# Substitutions in a nanobody against an Olsenella barstar domain protein

The target, a barstar (barnase inhibitor) domain-containing protein from an unclassified Olsenella, or possibly one domain of it: MKKVELRESALGGPEELHALLARELGFPTYYGGNLSALADCLEELAAPTRITLEQDGSRRGDGSWFDRARAVIERSGIQNPTLEVVIHA

The starting binder, a 124-residue nanobody (VHH): QVQLQESGGGLVQAGGSLRLSCAASEHDPRIILTGWFRQAPGKEREFVAAITINGGITYYADSVKGRFTISRDNAKRTQYLQMSSLKPEDTAVYYCAAKFSLEYFNRPEAYQYWGQGTQVTVSS

The two are predicted to dock like this:
Amino acid sequence: MKKVELRESALGGPEELHALLARELGFPTYYGGNLSALADCLEELAAPTRITLEQDGSRRGDGSWFDRARAVIERSGIQNPTLEVVIHA
Amino acid sequence: QVQLQESGGGLVQAGGSLRLSCAASEHDPRIILTGWFRQAPGKEREFVAAITINGGITYYADSVKGRFTISRDNAKRTQYLQMSSLKPEDTAVYYCAAKFSLEYFNRPEAYQYWGQGTQVTVSS
Repeated sequence: MKKVELRESALGGPEELHALLARELGFPTYYGGNLSALADCLEELAAPTRITLEQDGSRRGDGSWFDRARAVIERSGIQNPTLEVVIHA
Repeated sequence: QVQLQESGGGLVQAGGSLRLSCAASEHDPRIILTGWFRQAPGKEREFVAAITINGGITYYADSVKGRFTISRDNAKRTQYLQMSSLKPEDTAVYYCAAKFSLEYFNRPEAYQYWGQGTQVTVSS
């Protein structure tokens, strides 16, 4: 099983989140680093994968990029049975 | 109407383990998320853990991270909360709950069905 941890307090922005996921989950080199590309790649995962999101609750307001990424990951966890999503908040 | 029934509460020593169960009386296709809240005397009801019906997403309060595990057996319409490394501050009435969407998973007012609660007491 592949395991990836996304910690809100440790990520400086969406670019770091996309880079981390692309590296750890082996996304294609043409990966666009956006939410649509993320959804596509997560829905295509064929190996057992767990994504753990650690949400500290302090990055609200106009910086809700983590909330938007979480929503995409949640939807993919519902649609792809090989993907398990764990959320700590 | 769906009725939720908790079981498995009791008295346990600190550091011990306990498994709570919550059974639903019938299927309701609107239910998307089921979970657990707890309430200690004099405190507000607080979120503990939740799981989607398909088991693909789990949610945990930070206070139980690494100690509690939520799971589900859909054939039995039953969810379980495995509690380990219990502490006196885990002492509370534990409530099973179910909701129709994922939004506001940690807010008790967003849940549509509630059980009557089961007491968990952790002695030092």

Residues were numbered sequentially along each chain, not by an antibody scheme. All structures and outcomes were computed predictions, and none was tested experimentally.

The site comprised a target strand running from Leu83 to Ala89 and a neighbouring helix bearing Glu74 and Ile78. Gly56 and Thr58 of the binder's CDR2, with framework Tyr60, paired with that strand through backbone hydrogen bonds. Binder Asn54, Ile57 and Tyr59 met the helix, while framework Lys65 formed a salt bridge with target Glu54. Each step applied one or two substitutions to the running best binder and was compared with it.

## CDR2 and CDR3 beside the target helix

In step 1, Gly55 to Glu in CDR2 seemed to hurt predicted binding greatly. Gly55 had no stable contact with the target, and the variant could not be placed reliably, so contacts did not explain the loss. Glycine permits backbone turns that other residues strain, which may have mattered in this version of the loop.

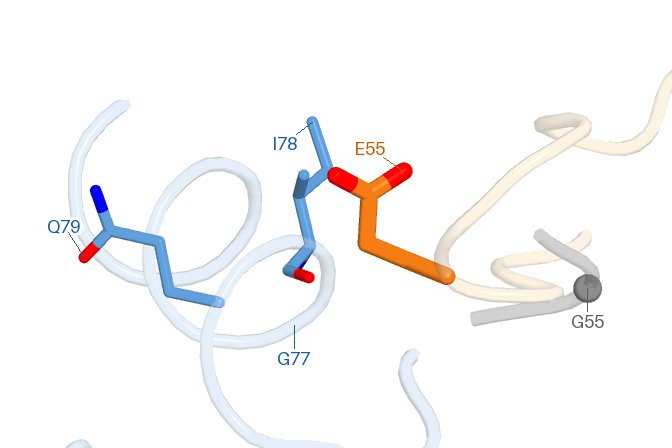
Gly55 to Glu, laid onto the earlier design's pose near target Gly77, Ile78 and Gln79, with the old residue gray, the new side chain orange and target residues blue. These views use one predicted model apiece and draw its polar contacts as dashes; only those that persist from model to model count as bonds in the text.

In step 2, the Ile57 to Gly variant showed much poorer predicted binding. Ile57 had rested against target Glu74, Ile78 and Val85, bridging helix and strand, and without it no dependable binding arrangement emerged. Removing the side chain probably emptied a central, largely hydrophobic space in the interface.

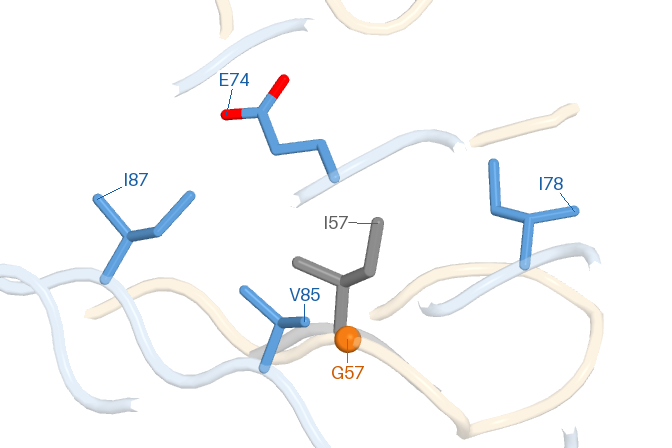
Ile57 to Gly, with target Glu74, Ile78, Val85 and Ile87.

Step 3 changed Leu102 to Phe in CDR3, and affinity was estimated to be close to that of the running best. Leucine had only grazed target Ile78, whereas the larger ring lay against both Glu74 and Ile78. The extra contact brought no evident benefit, and the starting design was retained.

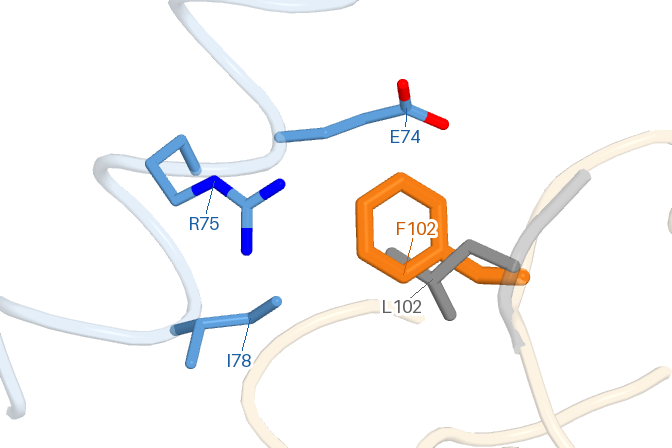
Leu102 to Phe, beside target Glu74, Arg75 and Ile78.

In step 4, Gly56 to Lys in CDR2 appeared to help predicted binding. Lysine preserved the backbone hydrogen bond to target Val85 and reached a target loop, where it lay against Pro81 and hydrogen-bonded to its backbone. Binder Ile57 also gained contact with target Gly77. The long side chain plausibly added an anchor without disturbing the strand pairing. This variant became the running best.

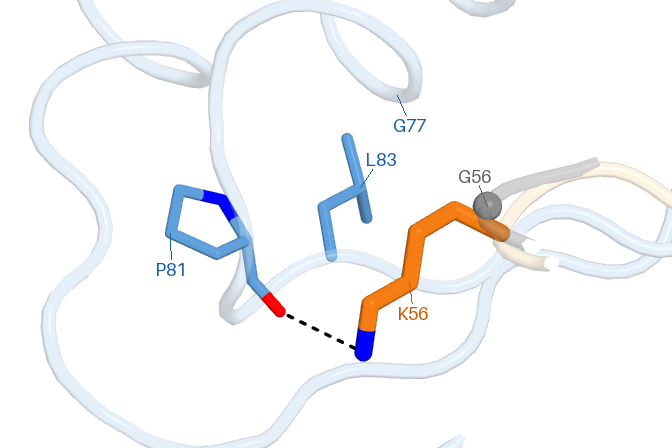
Gly56 to Lys, with target Gly77, Pro81 and Leu83.

The step 5 variant, combining Ile57 to His with Phe105 to Ala in CDR3, showed far poorer modelled binding and was dropped. Ile57 had contacted target Glu74, Gly77, Ile78 and Val85, and Phe105 had met target Ala89. No reliable complex was obtained for the variant. A polar ring may have suited the space around position 57 badly, although the two substitutions were not separated.

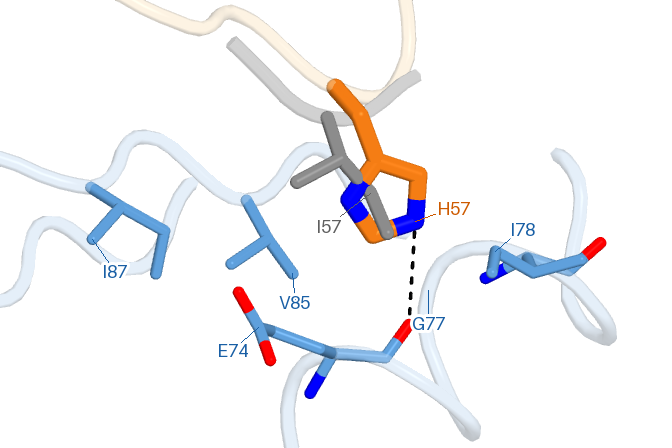
Ile57 to His, among target Glu74, Gly77, Ile78, Val85 and Ile87.

Step 6 paired Asn54 to Tyr with Tyr59 to Phe, and estimated affinity fell far below that of the running best. Asn54 had hydrogen-bonded to the backbone of target Ile78, while Tyr59 had bonded to target Glu74 and leaned on Ile87. The variant's placement was uncertain. Losing either the amide or the hydroxyl could have cost a polar link to the helix.

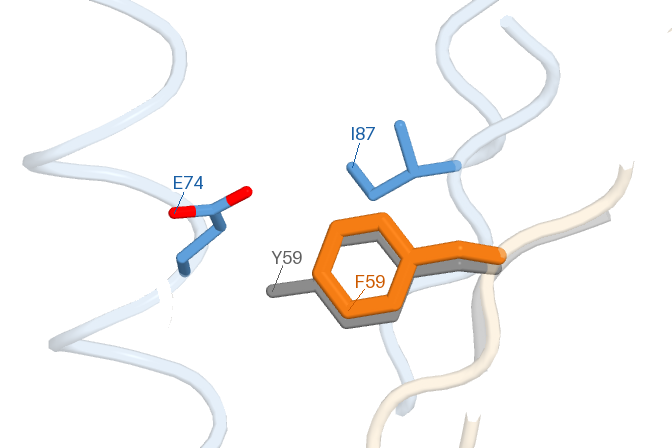
Tyr59 to Phe, with target Glu74 and Ile87.

In step 7, Ile57 to Val with Phe105 to Leu seemed not to matter for predicted binding. Valine kept contact with target Gly77 and Val85 but not Glu74 or Ile78, and Leu105 brushed target Arg70 in place of Ala89. Binder Thr52 now met target Ile78, and binder Asp62 no longer sat near the like charge of target Glu54. These shifts may have offset the lost packing. Neither substitution was kept.

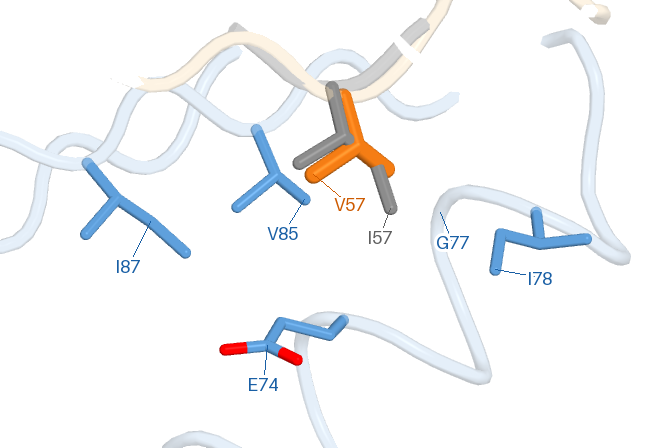
Ile57 to Val, among target Glu74, Gly77, Ile78, Val85 and Ile87.

## Around target Ile78 and the strand pairing

In step 8, the variant carrying Thr52 to Ser in CDR2 and Tyr104 to Gly in CDR3 showed better predicted binding. Neither original residue had a persistent target contact; afterwards Ser52 just reached target Ile78, and Gly104 still had none. Elsewhere, binder Asn54 gained a hydrogen bond to the backbone of target Gly77, and binder Leu102 settled against target Ile78. The smaller residues may have let both loops fit the helix more closely, but neither could be credited alone. Both joined Lys56 in the running best.

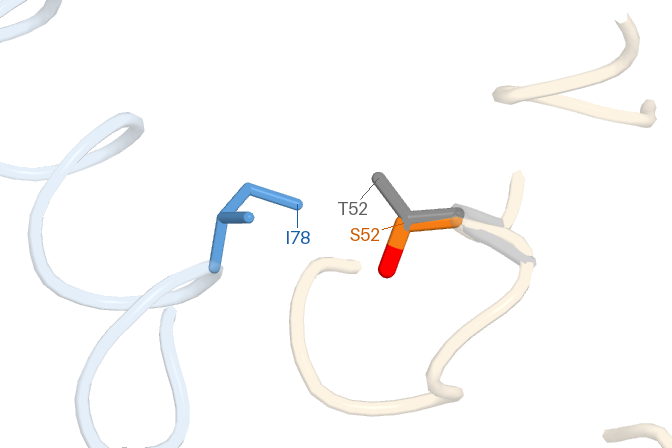
Thr52 to Ser, beside target Ile78.

Step 9 combined Ser52 to Asp with Thr58 to Leu, and affinity was estimated to be lower than that of the running best. Asp52 skimmed target Ile78 as serine had. Leu58 kept the backbone bonds to target Val85 and Ile87 and added contact with Glu84. However, binder Asn54 and Ile57 lost their links to target Gly77, and binder Leu102 its packing against target Ile78. A looser fit at the helix apparently outweighed the added strand contact, and the pair was discarded.

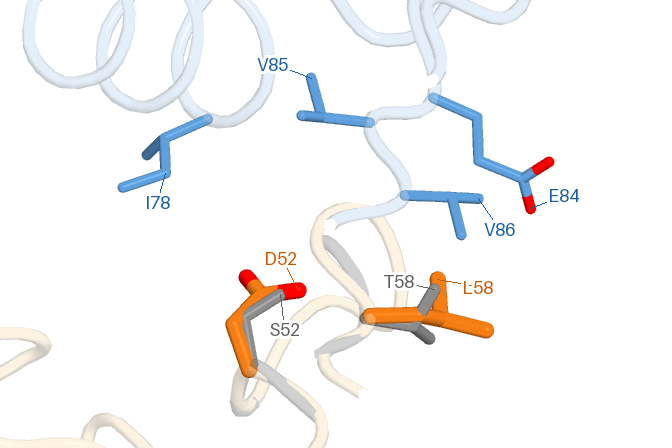
Thr58 to Leu and Ser52 to Asp, with target Ile78, Glu84, Val85 and Val86.

In step 10, Ile57 to Phe seemed to hurt modelled binding severely. The ring touched the same target residues as isoleucine, but its neighbours suffered: binder Asn54 lost its bond to target Gly77, and binder Lys56 and Tyr59 lost their packing against target Pro81 and Glu74, respectively. Phenylalanine was probably too bulky, suggesting that hydrophobic character alone was not enough here.

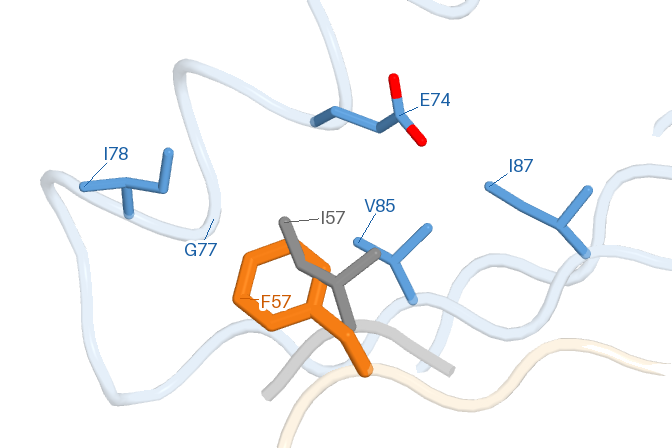
Ile57 to Phe, among target Glu74, Gly77, Ile78, Val85 and Ile87.

## The edges of the interface

In step 11, the Phe105 to Asn variant showed essentially unchanged predicted binding and was not adopted. Packing against target Ala89 gave way to a hydrogen bond with target Arg70, and binder Asn54 gained contact with target Ile78. The exchange of a nonpolar contact for a polar one appeared roughly even.

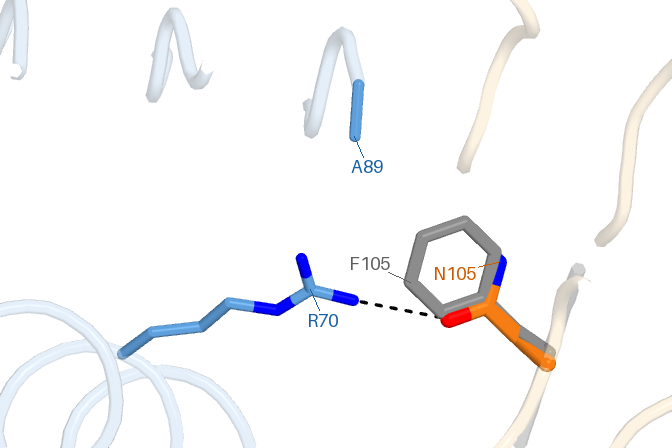
Phe105 to Asn, with target Arg70 and Ala89.

Step 12 combined Gly55 to Glu with Gly104 to Tyr, and estimated affinity stayed close to that of the running best, which was retained. Neither position held a stable target contact before or after, so contacts did not explain the contrast with step 1. The loop, now carrying Ser52 and Lys56, may have accommodated glutamate more readily. Tolerance of the restored Tyr104 hinted that Ser52 had mattered more in step 8, though the accompanying substitution left this uncertain.

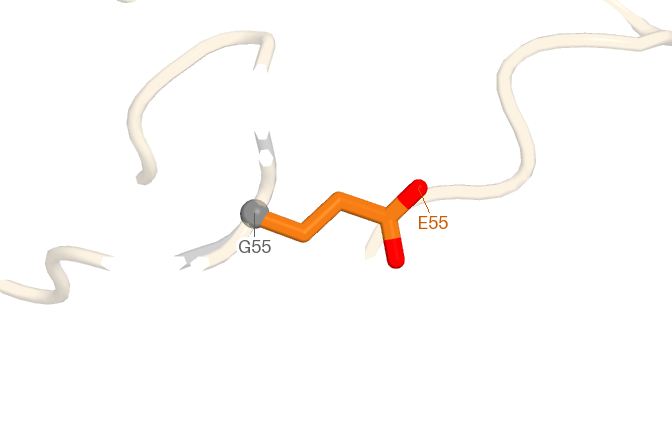
Gly55 to Glu, with no target residue near enough to be drawn.

## The polar side chains of CDR2

In step 13, Thr58 to Ser with Tyr59 to Asn appeared to hurt predicted binding greatly. Ser58 maintained the backbone bonds to target Val85 and Ile87. Asn59 still touched target Ile87 but lost both the hydrogen bond and the packing that tyrosine had made with Glu74. That loss was the more visible explanation, although a cost from Ser58 could not be excluded.

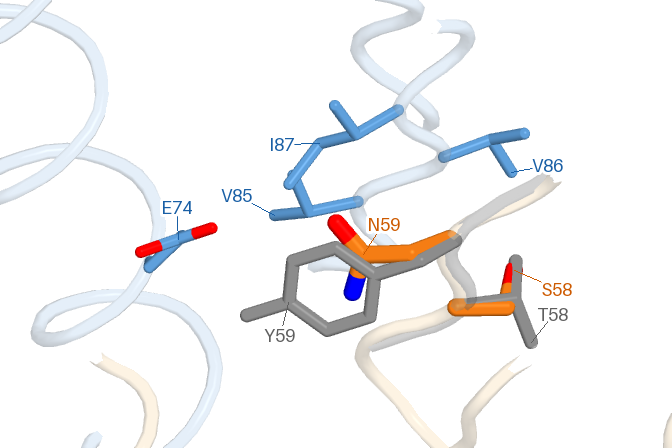
Thr58 to Ser and Tyr59 to Asn, with target Glu74, Val85, Val86 and Ile87.

The step 14 variant, Tyr59 to Asn with Leu102 to Ile, showed much poorer computed binding. Here Asn59 kept both the hydrogen bond to target Glu74 and the contact with Ile87, yet lacked the ring's packing against Glu74. Ile102 lost leucine's contact with target Ile78. Together with step 13, this suggested that a hydrogen bond could not replace the aromatic surface of Tyr59, although Asn59 was never tested alone.

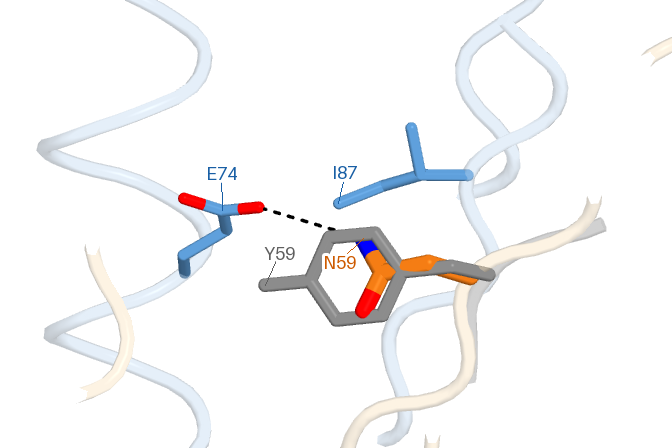
Tyr59 to Asn, beside target Glu74 and Ile87.

Step 15 paired Asn54 to Phe with Phe105 to Asp, and affinity was estimated to be far lower than that of the running best. Phe54, whose side chain cannot replace the hydrogen bond to the backbone of target Gly77, only grazed Ile78. Binder Ile57 also lost contact with target Gly77. Asp105 gave up target Ala89 and found no lasting partner. On this step alone, either substitution could have been responsible.

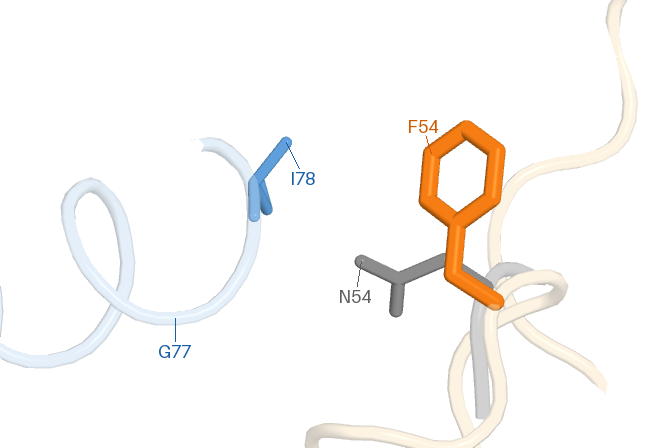
Asn54 to Phe, with target Gly77 and Ile78.

In step 16, Asn54 to Tyr on its own seemed to hurt predicted binding severely. The bond to target Gly77 disappeared, and tyrosine made no consistent contact in return. Binder Ile57 and Leu102 also lost their packing against target Gly77 and Ile78, respectively. The compact amide probably helped seat the binder on the helix. This substitution could have sufficed for the loss in step 6, leaving the effect of Tyr59 to Phe unknown.

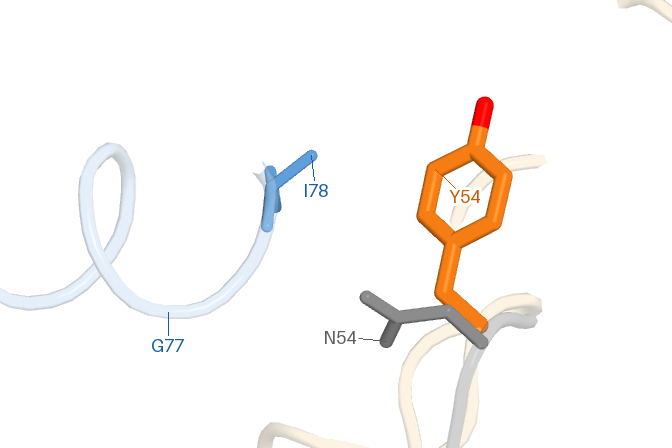
Asn54 to Tyr, with target Gly77 and Ile78.

## The flanks at target Arg70 and Pro81

In step 17, the Phe105 to Asp variant showed about the same predicted binding as the running best and was not kept. Aspartate traded contact with target Ala89 for a salt bridge to Arg70. Exposed charge pairs often yield little because both partners must shed water, which may have applied here. The result pointed to Asn54 to Phe as the main cause of the loss in step 15.

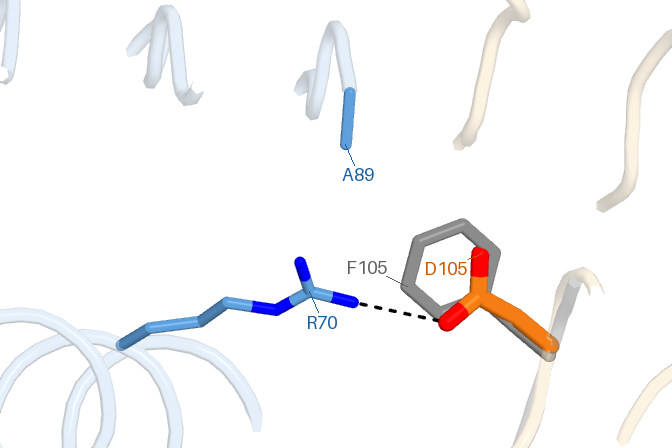
Phe105 to Asp, with target Arg70 and Ala89.

Step 18 changed Lys56 to Arg, and affinity was estimated to be near that of the running best. Arginine preserved the packing against target Pro81 and the backbone bond to Val85, but its side chain bonded to the backbone of target Gly77 and Ile78 instead of Pro81. Binder Asn54 lost its own bond to target Gly77, so gains and losses may have cancelled. Lysine was retained.

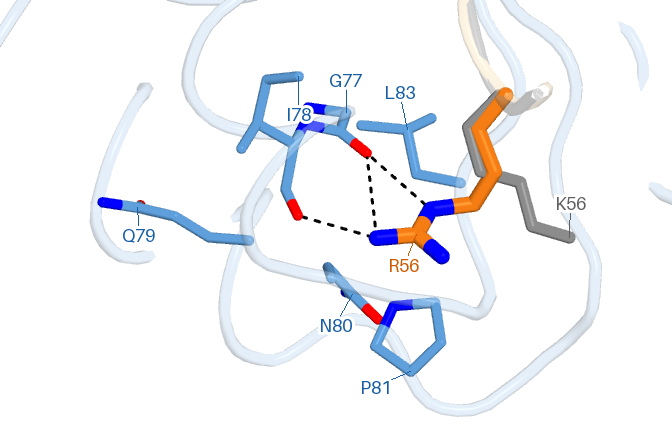
Lys56 to Arg, with target Gly77, Ile78, Gln79, Asn80, Pro81 and Leu83.

## The interface as a whole

The best design overall came from step 8 and carried Thr52 to Ser, Gly56 to Lys and Tyr104 to Gly. It was predicted to bind far better than the starting nanobody, and its interface was modelled with confidence.

Its sequence: QVQLQESGGGLVQAGGSLRLSCAASEHDPRIILTGWFRQAPGKEREFVAAISINGKITYYADSVKGRFTISRDNAKRTQYLQMSSLKPEDTAVYYCAAKFSLEGFNRPEAYQYWGQGTQVTVSS

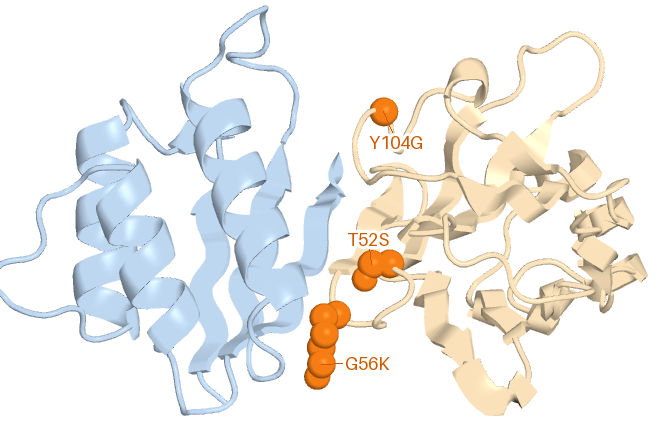
The whole final complex, with the target pale blue, the binder pale orange and the side chains that differ from the start as orange spheres.

The predictions favored a binder whose backbone at positions 56, 58, 60 and 62 paired with the target strand from Val85 to Ala89, while its CDR2 side chains held the adjacent helix. They favored a compact hydrogen-bonding asparagine at binder position 54, a branched aliphatic isoleucine or valine at 57, and probably tyrosine at 59 to both pack against and bond to target Glu74. At binder position 56, a long basic side chain reaching target Pro81 was preferred, with lysine and arginine comparable. Small residues at binder positions 52 and 104 were favored as a pair, and either leucine or phenylalanine at 102 could meet target Ile78. Binder position 105 accepted varied chemistry without a predicted gain.

The predictions disfavored aromatic residues at binder position 54 and either glycine or a bulky ring at 57. Variants with Asn59, or with Asp52 and Leu58 together, also fared worse, and glutamate at 55 was tolerated in only one of two backgrounds. Overall, they favored preserving the close fit against target Glu74, Gly77 and Ile78 over adding contacts at its expense.